FliW, a flagellar assembly factor from an unclassified Spirochaetota bacterium, poses a mixed chemical problem. The site sets exposed hydrophobic side chains among acidic and basic ones, so an antibody must cover the greasy surface without leaving nearby charges stranded. All structures and binding effects here come from computation, not experiment.

The target: MKIQTKIMGELDVDERQIIDFPDGLIGFKKFTSYALLDAPQKPYFYLQSMELAELGFILLDPFLFRPDYLVDATDEAMGTLGVSGPEDALVLTLVTVPPNGGPVTANLMGPLVIGRKVRRGAQIVLADPRWHTKHDVMAELAASRK

The starting Fv, numbered sequentially along each chain: VH: QVQLQESGAELVRPGASVKLSCKASGYTFTSYSINWVKQRPGQGLEWIGNILPKSGTANYNQKFKDKATLTVDKSSNTAYIQLSSPTSEDSAVYYCTREGWIDDYWGQGTTLTVSA VL: DIQLTQSPALMSASPGEKVTMTCSASSSVSWIYWYQQKPRSSPKPWIYLTSDLASGVPARFSGSGSGTSYSLTISSMEAEDAATYYCQQSGLLSLTFGGGTKLELK

Computed backbone of the complex, before any changes:
């Protein structure tokens, strides 16, 4: 299946890459169908709207730079995604890559949780005050290695 | 169709710098990192480094930072690895890869032999 | 950097036997990848994100694990499964391979 993307052009995607977000993402609630793609650089992912070629998001595994990260979501929310244990989910965070070469930041307050078996995701807003919308990825990594 | 075509086998003398190539086709070259992986005969895989063709930015395994230099030529969709001051320890197969969590592509490998 | 230790380094199995090999990480990771390599060939993607089989991989293969402990299992050994298997992990700026498990047909 071919899709159009603004940043990577035309790509072939497998059915297993198509993820439904029934409630959309914050700020983009109308868009509910996405393809999860390899981003230009591993280990980043790219979440491409199936509905608008210009809409996509760069995602990163938060545990790569914040090993103490915890997604404390309700059993109800996780059950809706078909998640019963850590093997059933992908936990990814939205990142911002500034055009001017400033620091890459991650939104640890609002991660995406994707149920791998049902291919359904949600953006979960976390209550833990440790998590903010703009964590400097490289600074967090440097601090965690101490 | 994504393809990574590596240069042919090389035989070099110790100390004679060598440059191996990896020509990409079937995708937008500037959109994906190229990794280089070393495998000595009968040994495992070692990551050397990667390069993002858009910016030319390279990241290196610390072990190889003084041995390998990664470059690209965007006009020819080609990535290069240059090995400085080769020794017998550098005799190996060198792979270029465009790695992803779904779409993983590997070149066929280039055998480098360093012999006196 | 994270180190990956594969066990055993060498094993053999008869057709029909269950095979399990392990990959241990020096610190917790979110998922790992597996590659199959046969002699004189480049490594082939085998298992993604701990448990997703690559295209064309037989259903007798499975992957599992979390944290620091991961495994690749073949439910019933076939002759074509004889190969070396590598686990791999992606860091933010780096990739790490395990040392490999060579699986031979008995």

## Heavy-chain Ile102→Gln

The Ile102→Gln change is predicted to hurt binding. Isoleucine, in CDR-H3, packs against target Gln17 and makes a backbone hydrogen bond to Asp38. Glutamine keeps the bond but loses the packing, which suggests that this side chain's nonpolar surface matters.

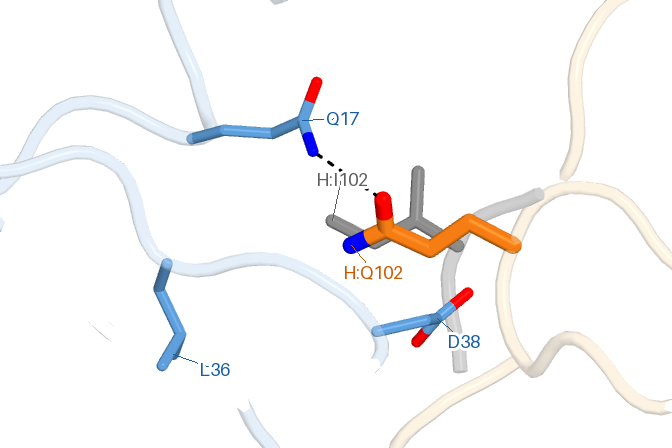
Heavy-chain Ile102→Gln, old side chain gray and new orange, with target Gln17, Leu36 and Asp38 in blue. These views use one predicted model apiece and draw its polar contacts as dashes; the text goes by what most predictions agree on, which may be fewer bonds.

## Heavy-chain Ser33→His

Next to the incumbent, still the starting design, the Ser33→His variant is predicted to bind about equally well. This CDR-H1 position trades a backbone hydrogen bond with target Pro40 for packing on Gln41, apparently an even exchange.

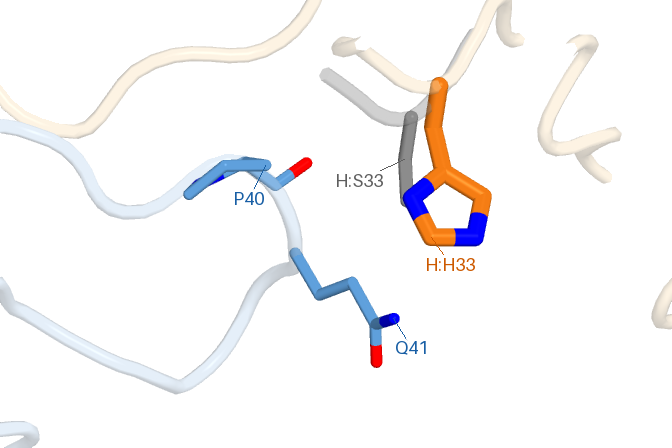
Heavy-chain Ser33→His beside target Pro40 and Gln41.

## Light-chain Leu93→Ile

If you make Leu93→Ile in CDR-L3, predicted binding goes down. Both isomers only graze target Met138, so the local contacts explain little. Farther off, heavy-chain Trp101 loses a hydrogen bond to target Asp38.

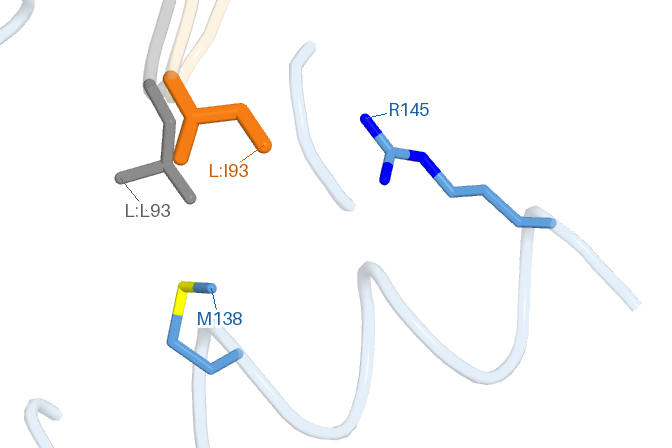
Light-chain Leu93→Ile with target Met138 and Arg145.

## Heavy-chain Tyr32→Val

For Tyr32→Val in CDR-H1, the predicted outcome is no real change in affinity. Tyrosine rests on target Pro40, which valine hardly reaches. Heavy-chain Trp101 gains packing on target Gln17, while it and Ile102 lose hydrogen bonds to Asp38. Losing those bonds evidently need not be costly.

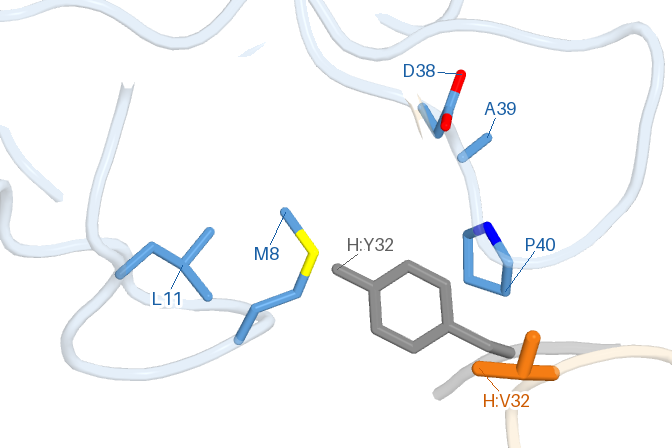
Heavy-chain Tyr32→Val near target Asp38, Ala39 and Pro40.

## Light-chain Leu49→Arg

The Leu49→Arg change is predicted to hurt binding badly. This CDR-L2 residue keeps its backbone hydrogen bond to target Arg116, but now brings a positive charge alongside it, a plausible source of repulsion. Light-chain Leu53 loses its bond to target Arg16, and CDR-H3 loses bonds to Asp38.

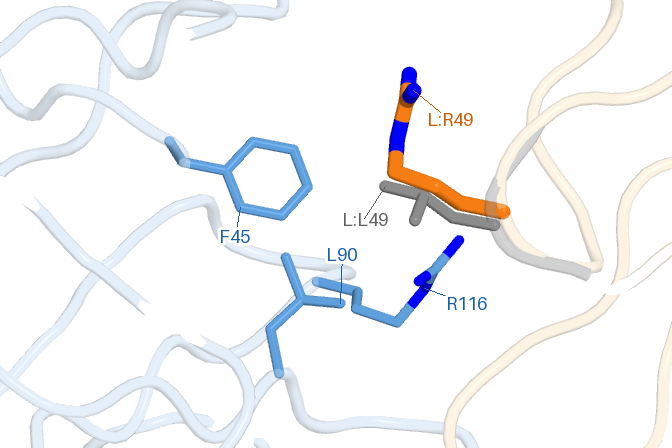
Light-chain Leu49→Arg with target Phe45, Leu90 and Arg116.

## Heavy-chain Gly100→Asp

Next to the incumbent, the Gly100→Asp variant is predicted to bind worse. Glycine, in CDR-H3, brushes target Asp38 and Lys42; aspartate brushes only Asp38, and heavy-chain Trp101 and Ile102 lose hydrogen bonds to that residue. Acid beside acid is a likely cause, though the loop may also need glycine's flexibility.

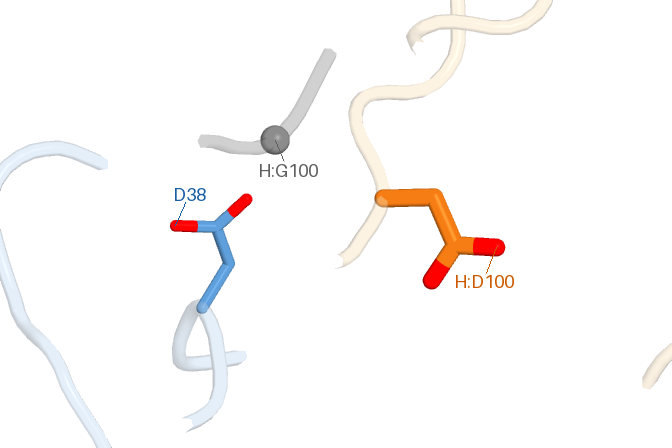
Heavy-chain Gly100→Asp near target Asp38, with the old binder overlaid on the new pose.

## Heavy-chain Ile102→Tyr

If you make Ile102→Tyr, predicted binding goes up. Isoleucine's backbone bond to target Asp38 drops out, but the ring extends the packing from Gln17 to Asp14 and Arg16, and neighboring Trp101 also settles against target Gln17. A broad aromatic face with a polar tip probably suits this polar surface. The variant becomes the incumbent.

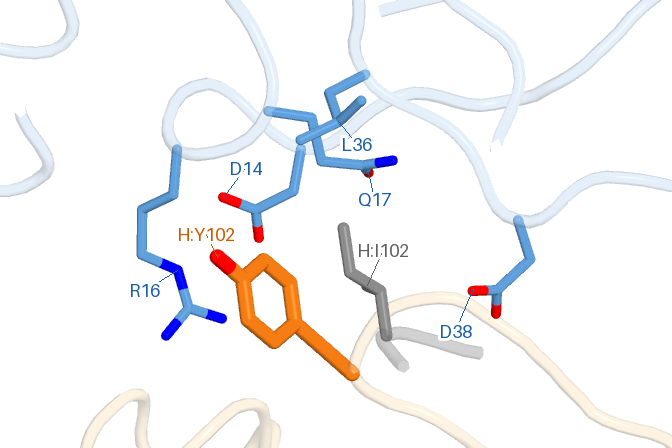
Heavy-chain Ile102→Tyr with target Asp14, Arg16, Gln17 and Asp38.

## Heavy-chain Tyr102→Glu

For Tyr102→Glu, the predicted outcome is a large loss of affinity. The packing on target Asp14, Arg16 and Gln17 disappears, and glutamate finds no stable partner. As with glutamine, a flexible polar side chain seems unable to replace a packing surface, and nearby target acids may add repulsion. Tyrosine stays.

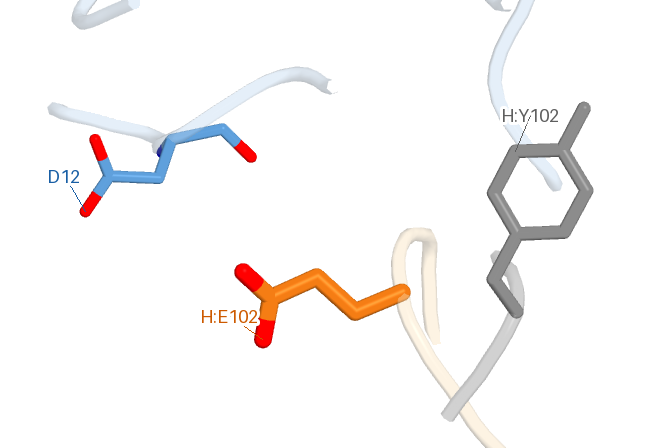
Heavy-chain Tyr102→Glu near target Asp12, with the old binder overlaid on the new pose.

## Heavy-chain Glu99→Leu

The Glu99→Leu change is predicted to help binding greatly. This CDR-H3 glutamate forms a salt bridge with target Lys42 in the starting design, but in the incumbent merely packs against it. Leucine makes only glancing contact with the lysine, so the gain looks indirect.

Heavy-chain Tyr32 gains packing on target Met8 and Pro40, Ser33 shifts a hydrogen bond from Pro40 to Gln41, and Trp101 leaves Gln17 and Leu36. My reading is that removing a poorly compensated charge lets the loops seat better. This variant is the new incumbent.

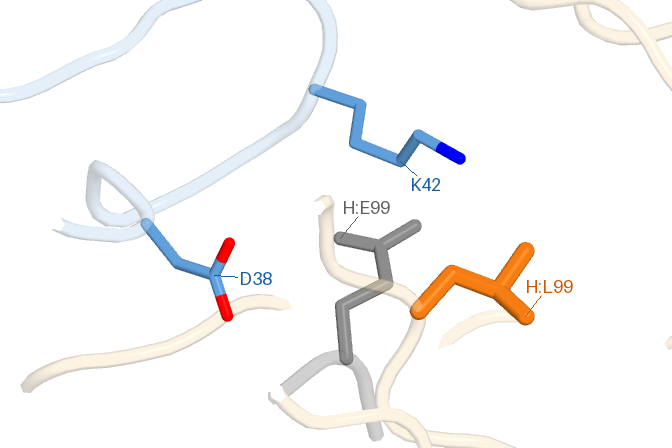
Heavy-chain Glu99→Leu with target Asp38 and Lys42.

## Heavy-chain Leu52→Ile

Next to the incumbent, the Leu52→Ile variant is predicted to bind about as well. Leucine, in CDR-H2, skims target Pro40 and isoleucine skims Gln41, so probably neither contributes much. Leucine is retained.

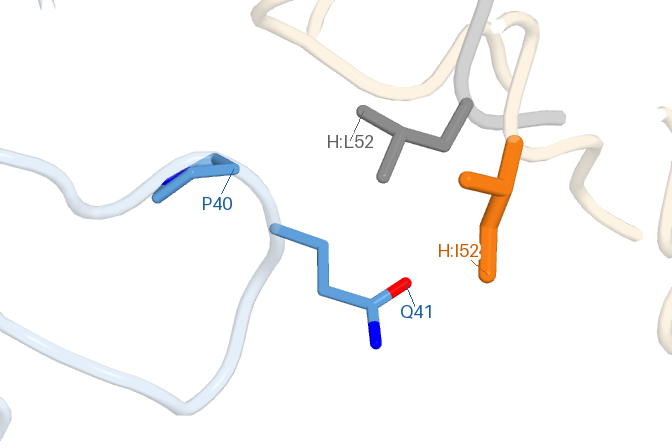
Heavy-chain Leu52→Ile beside target Pro40 and Gln41.

## Light-chain Leu53→Met

If you make Leu53→Met in CDR-L2, predicted binding stays put. The hydrogen bond to target Arg16 comes from the backbone, which methionine supplies just as well.

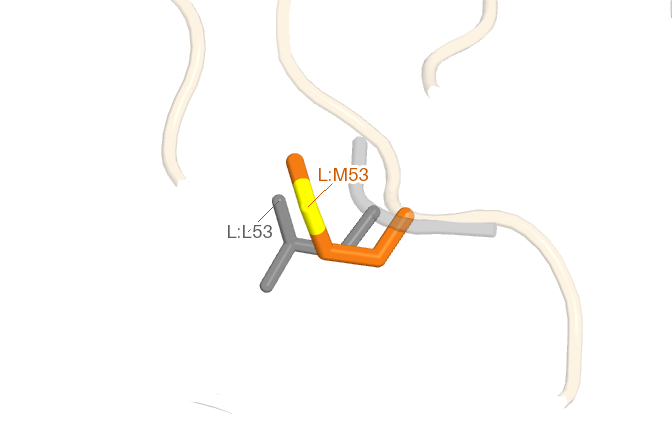
Light-chain Leu53→Met, with no target residue near enough to draw.

## Heavy-chain Tyr32→Arg

For Tyr32→Arg, predicted affinity is essentially unchanged. Tyrosine now packs on target Met8, Ala39 and Pro40. Arginine keeps Pro40, gives up Met8, forms a salt bridge with Asp38 and hydrogen-bonds to the Ala39 backbone. The new polar contacts may only repay the lost packing and the cost of shedding water.

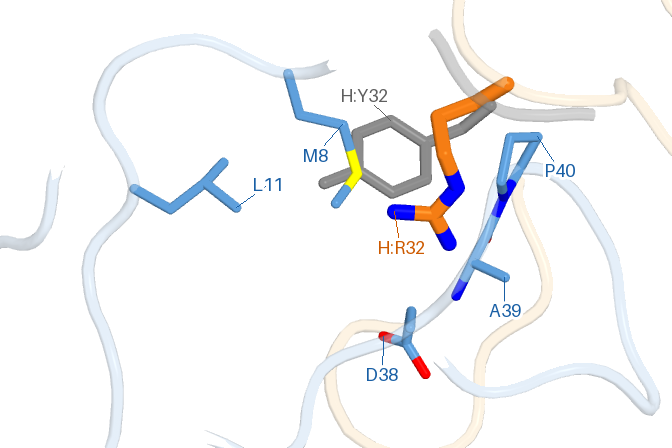
Heavy-chain Tyr32→Arg with target Met8, Asp38, Ala39 and Pro40.

## Light-chain Trp31→Tyr

The Trp31→Tyr change is predicted to be neutral for binding. Tryptophan, in CDR-L1, covers target Phe45, Asp61 and Leu90. The smaller ring loses Phe45 but hydrogen-bonds to the Val91 backbone, while light-chain Leu49 takes up packing on target Phe45, perhaps making up the difference.

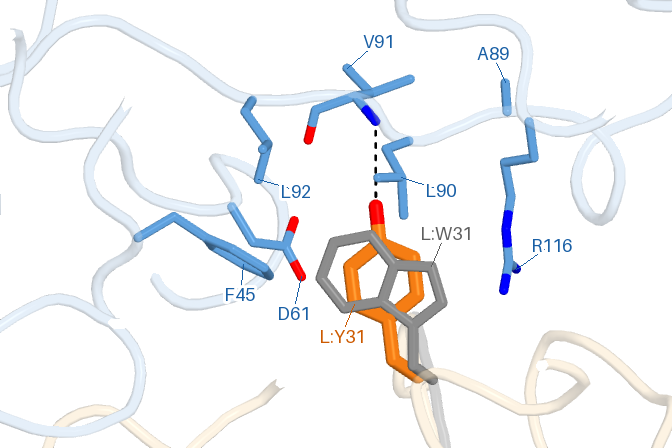
Light-chain Trp31→Tyr with target Phe45, Asp61, Leu90 and Val91.

## Light-chain Tyr48→Glu

Next to the incumbent, the Tyr48→Glu variant is predicted to bind similarly. Either side chain at this framework position only just reaches target Arg116, and no salt bridge forms. Heavy-chain Ser33 and light-chain Ser90 lose hydrogen bonds to target Gln41 and Lys42, respectively, without evident cost.

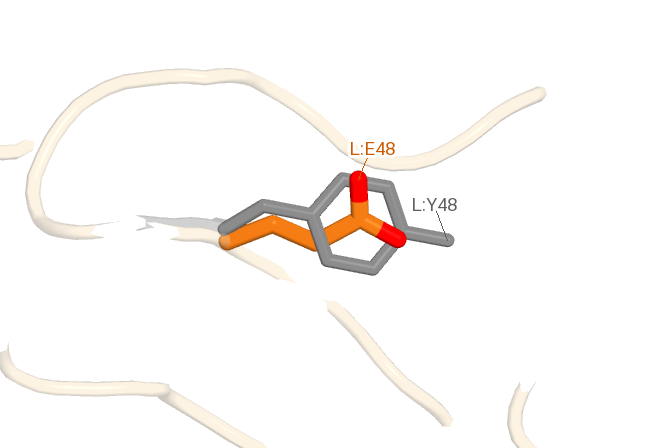
Light-chain Tyr48→Glu, with no target residue within drawing range.

## Heavy-chain Ser33→Ile

If you make Ser33→Ile, predicted binding falls. Hydrogen bonds to target Pro40 and Gln41 give way to packing on Gln41. Heavy-chain Tyr32 also loses target Met8, and light-chain Gln88 and Leu92 lose contacts with target Lys42 and Leu64. Histidine made a similar local trade harmlessly in the starting design, so the cause may be isoleucine's branched, nonpolar shape or the changed surroundings.

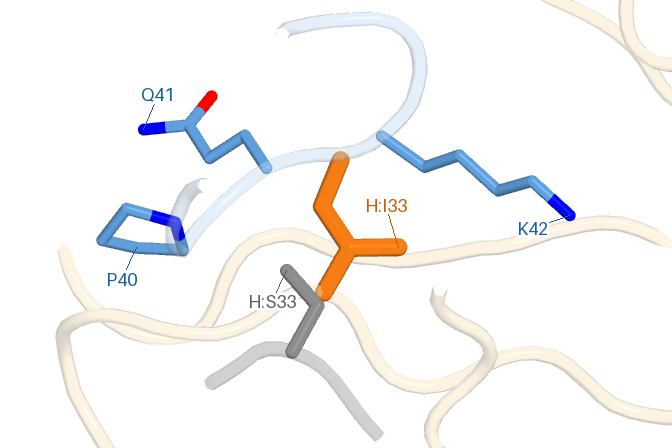
Heavy-chain Ser33→Ile with target Pro40, Gln41 and Lys42.

## Light-chain Leu92→Phe

For Leu92→Phe, the predicted outcome is a steep loss of affinity. Leucine, in CDR-L3, sits in a hydrophobic pocket formed by target Leu60, Leu64, Phe65, Val137 and Leu141. Phenylalanine keeps most of these, losing Leu141 and reaching Pro43. That modest shift hardly explains so large a penalty; I suspect the rigid ring fits the pocket poorly.

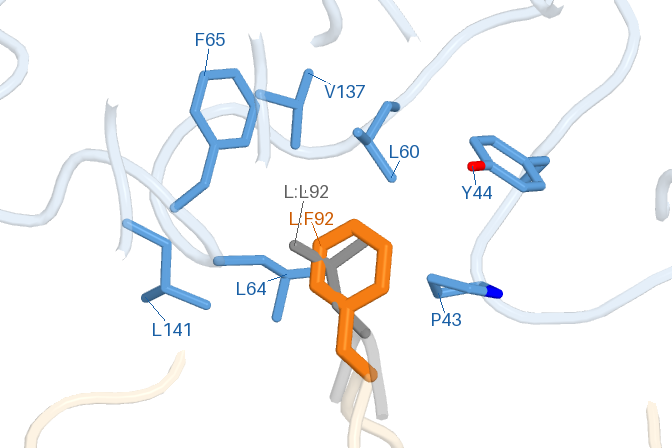
Light-chain Leu92→Phe among target Pro43, Leu60, Leu64, Phe65, Val137 and Leu141.

## What the site asks of a binder

The best design carries heavy-chain Glu99→Leu/Ile102→Tyr. Its interface is modelled with confidence, and it is predicted to bind far better than the starting Fv.

The final design: VH: QVQLQESGAELVRPGASVKLSCKASGYTFTSYSINWVKQRPGQGLEWIGNILPKSGTANYNQKFKDKATLTVDKSSNTAYIQLSSPTSEDSAVYYCTRLGWYDDYWGQGTTLTVSA VL: DIQLTQSPALMSASPGEKVTMTCSASSSVSWIYWYQQKPRSSPKPWIYLTSDLASGVPARFSGSGSGTSYSLTISSMEAEDAATYYCQQSGLLSLTFGGGTKLELK

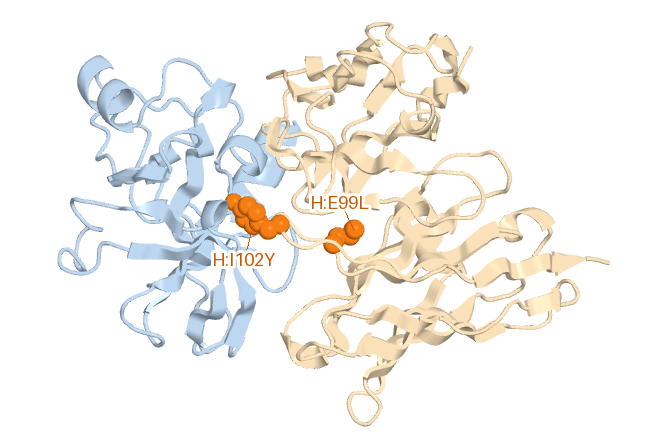
The whole final complex, target pale blue and binder pale orange, with the changed side chains as orange spheres.

In CDR-H3, the predictions favor leucine over glutamate at heavy-chain 99, glycine over aspartate at 100, and tyrosine at 102. In the final model Tyr102 lies across target Gln17, Leu36, Leu37, Asp38 and Phe45, while heavy-chain Trp101 packs on target Lys42, Pro43 and Phe45. The backbones of heavy-chain 101 to 103 hydrogen-bond to target Asp38. Serine suits heavy-chain 33, beside target Pro40 and Gln41.

On the light chain, they favor leucine at 92 in the hydrophobic pocket, at 93 against target Met138 and Leu141, and at 49 beside target Arg116, which also pairs with light-chain Asp52. Either tryptophan or tyrosine serves at light-chain 31. Heavy-chain 32 and 52 and light-chain 48 and 53 tolerate the swaps tried.

The things to avoid are acids at heavy-chain 99, 100 and 102, glutamine at 102, isoleucine at heavy-chain 33 or light-chain 93, arginine at light-chain 49, and phenylalanine at light-chain 92. Overall, the predictions favor well-fitted, uncharged packing over added charge or bulk alone.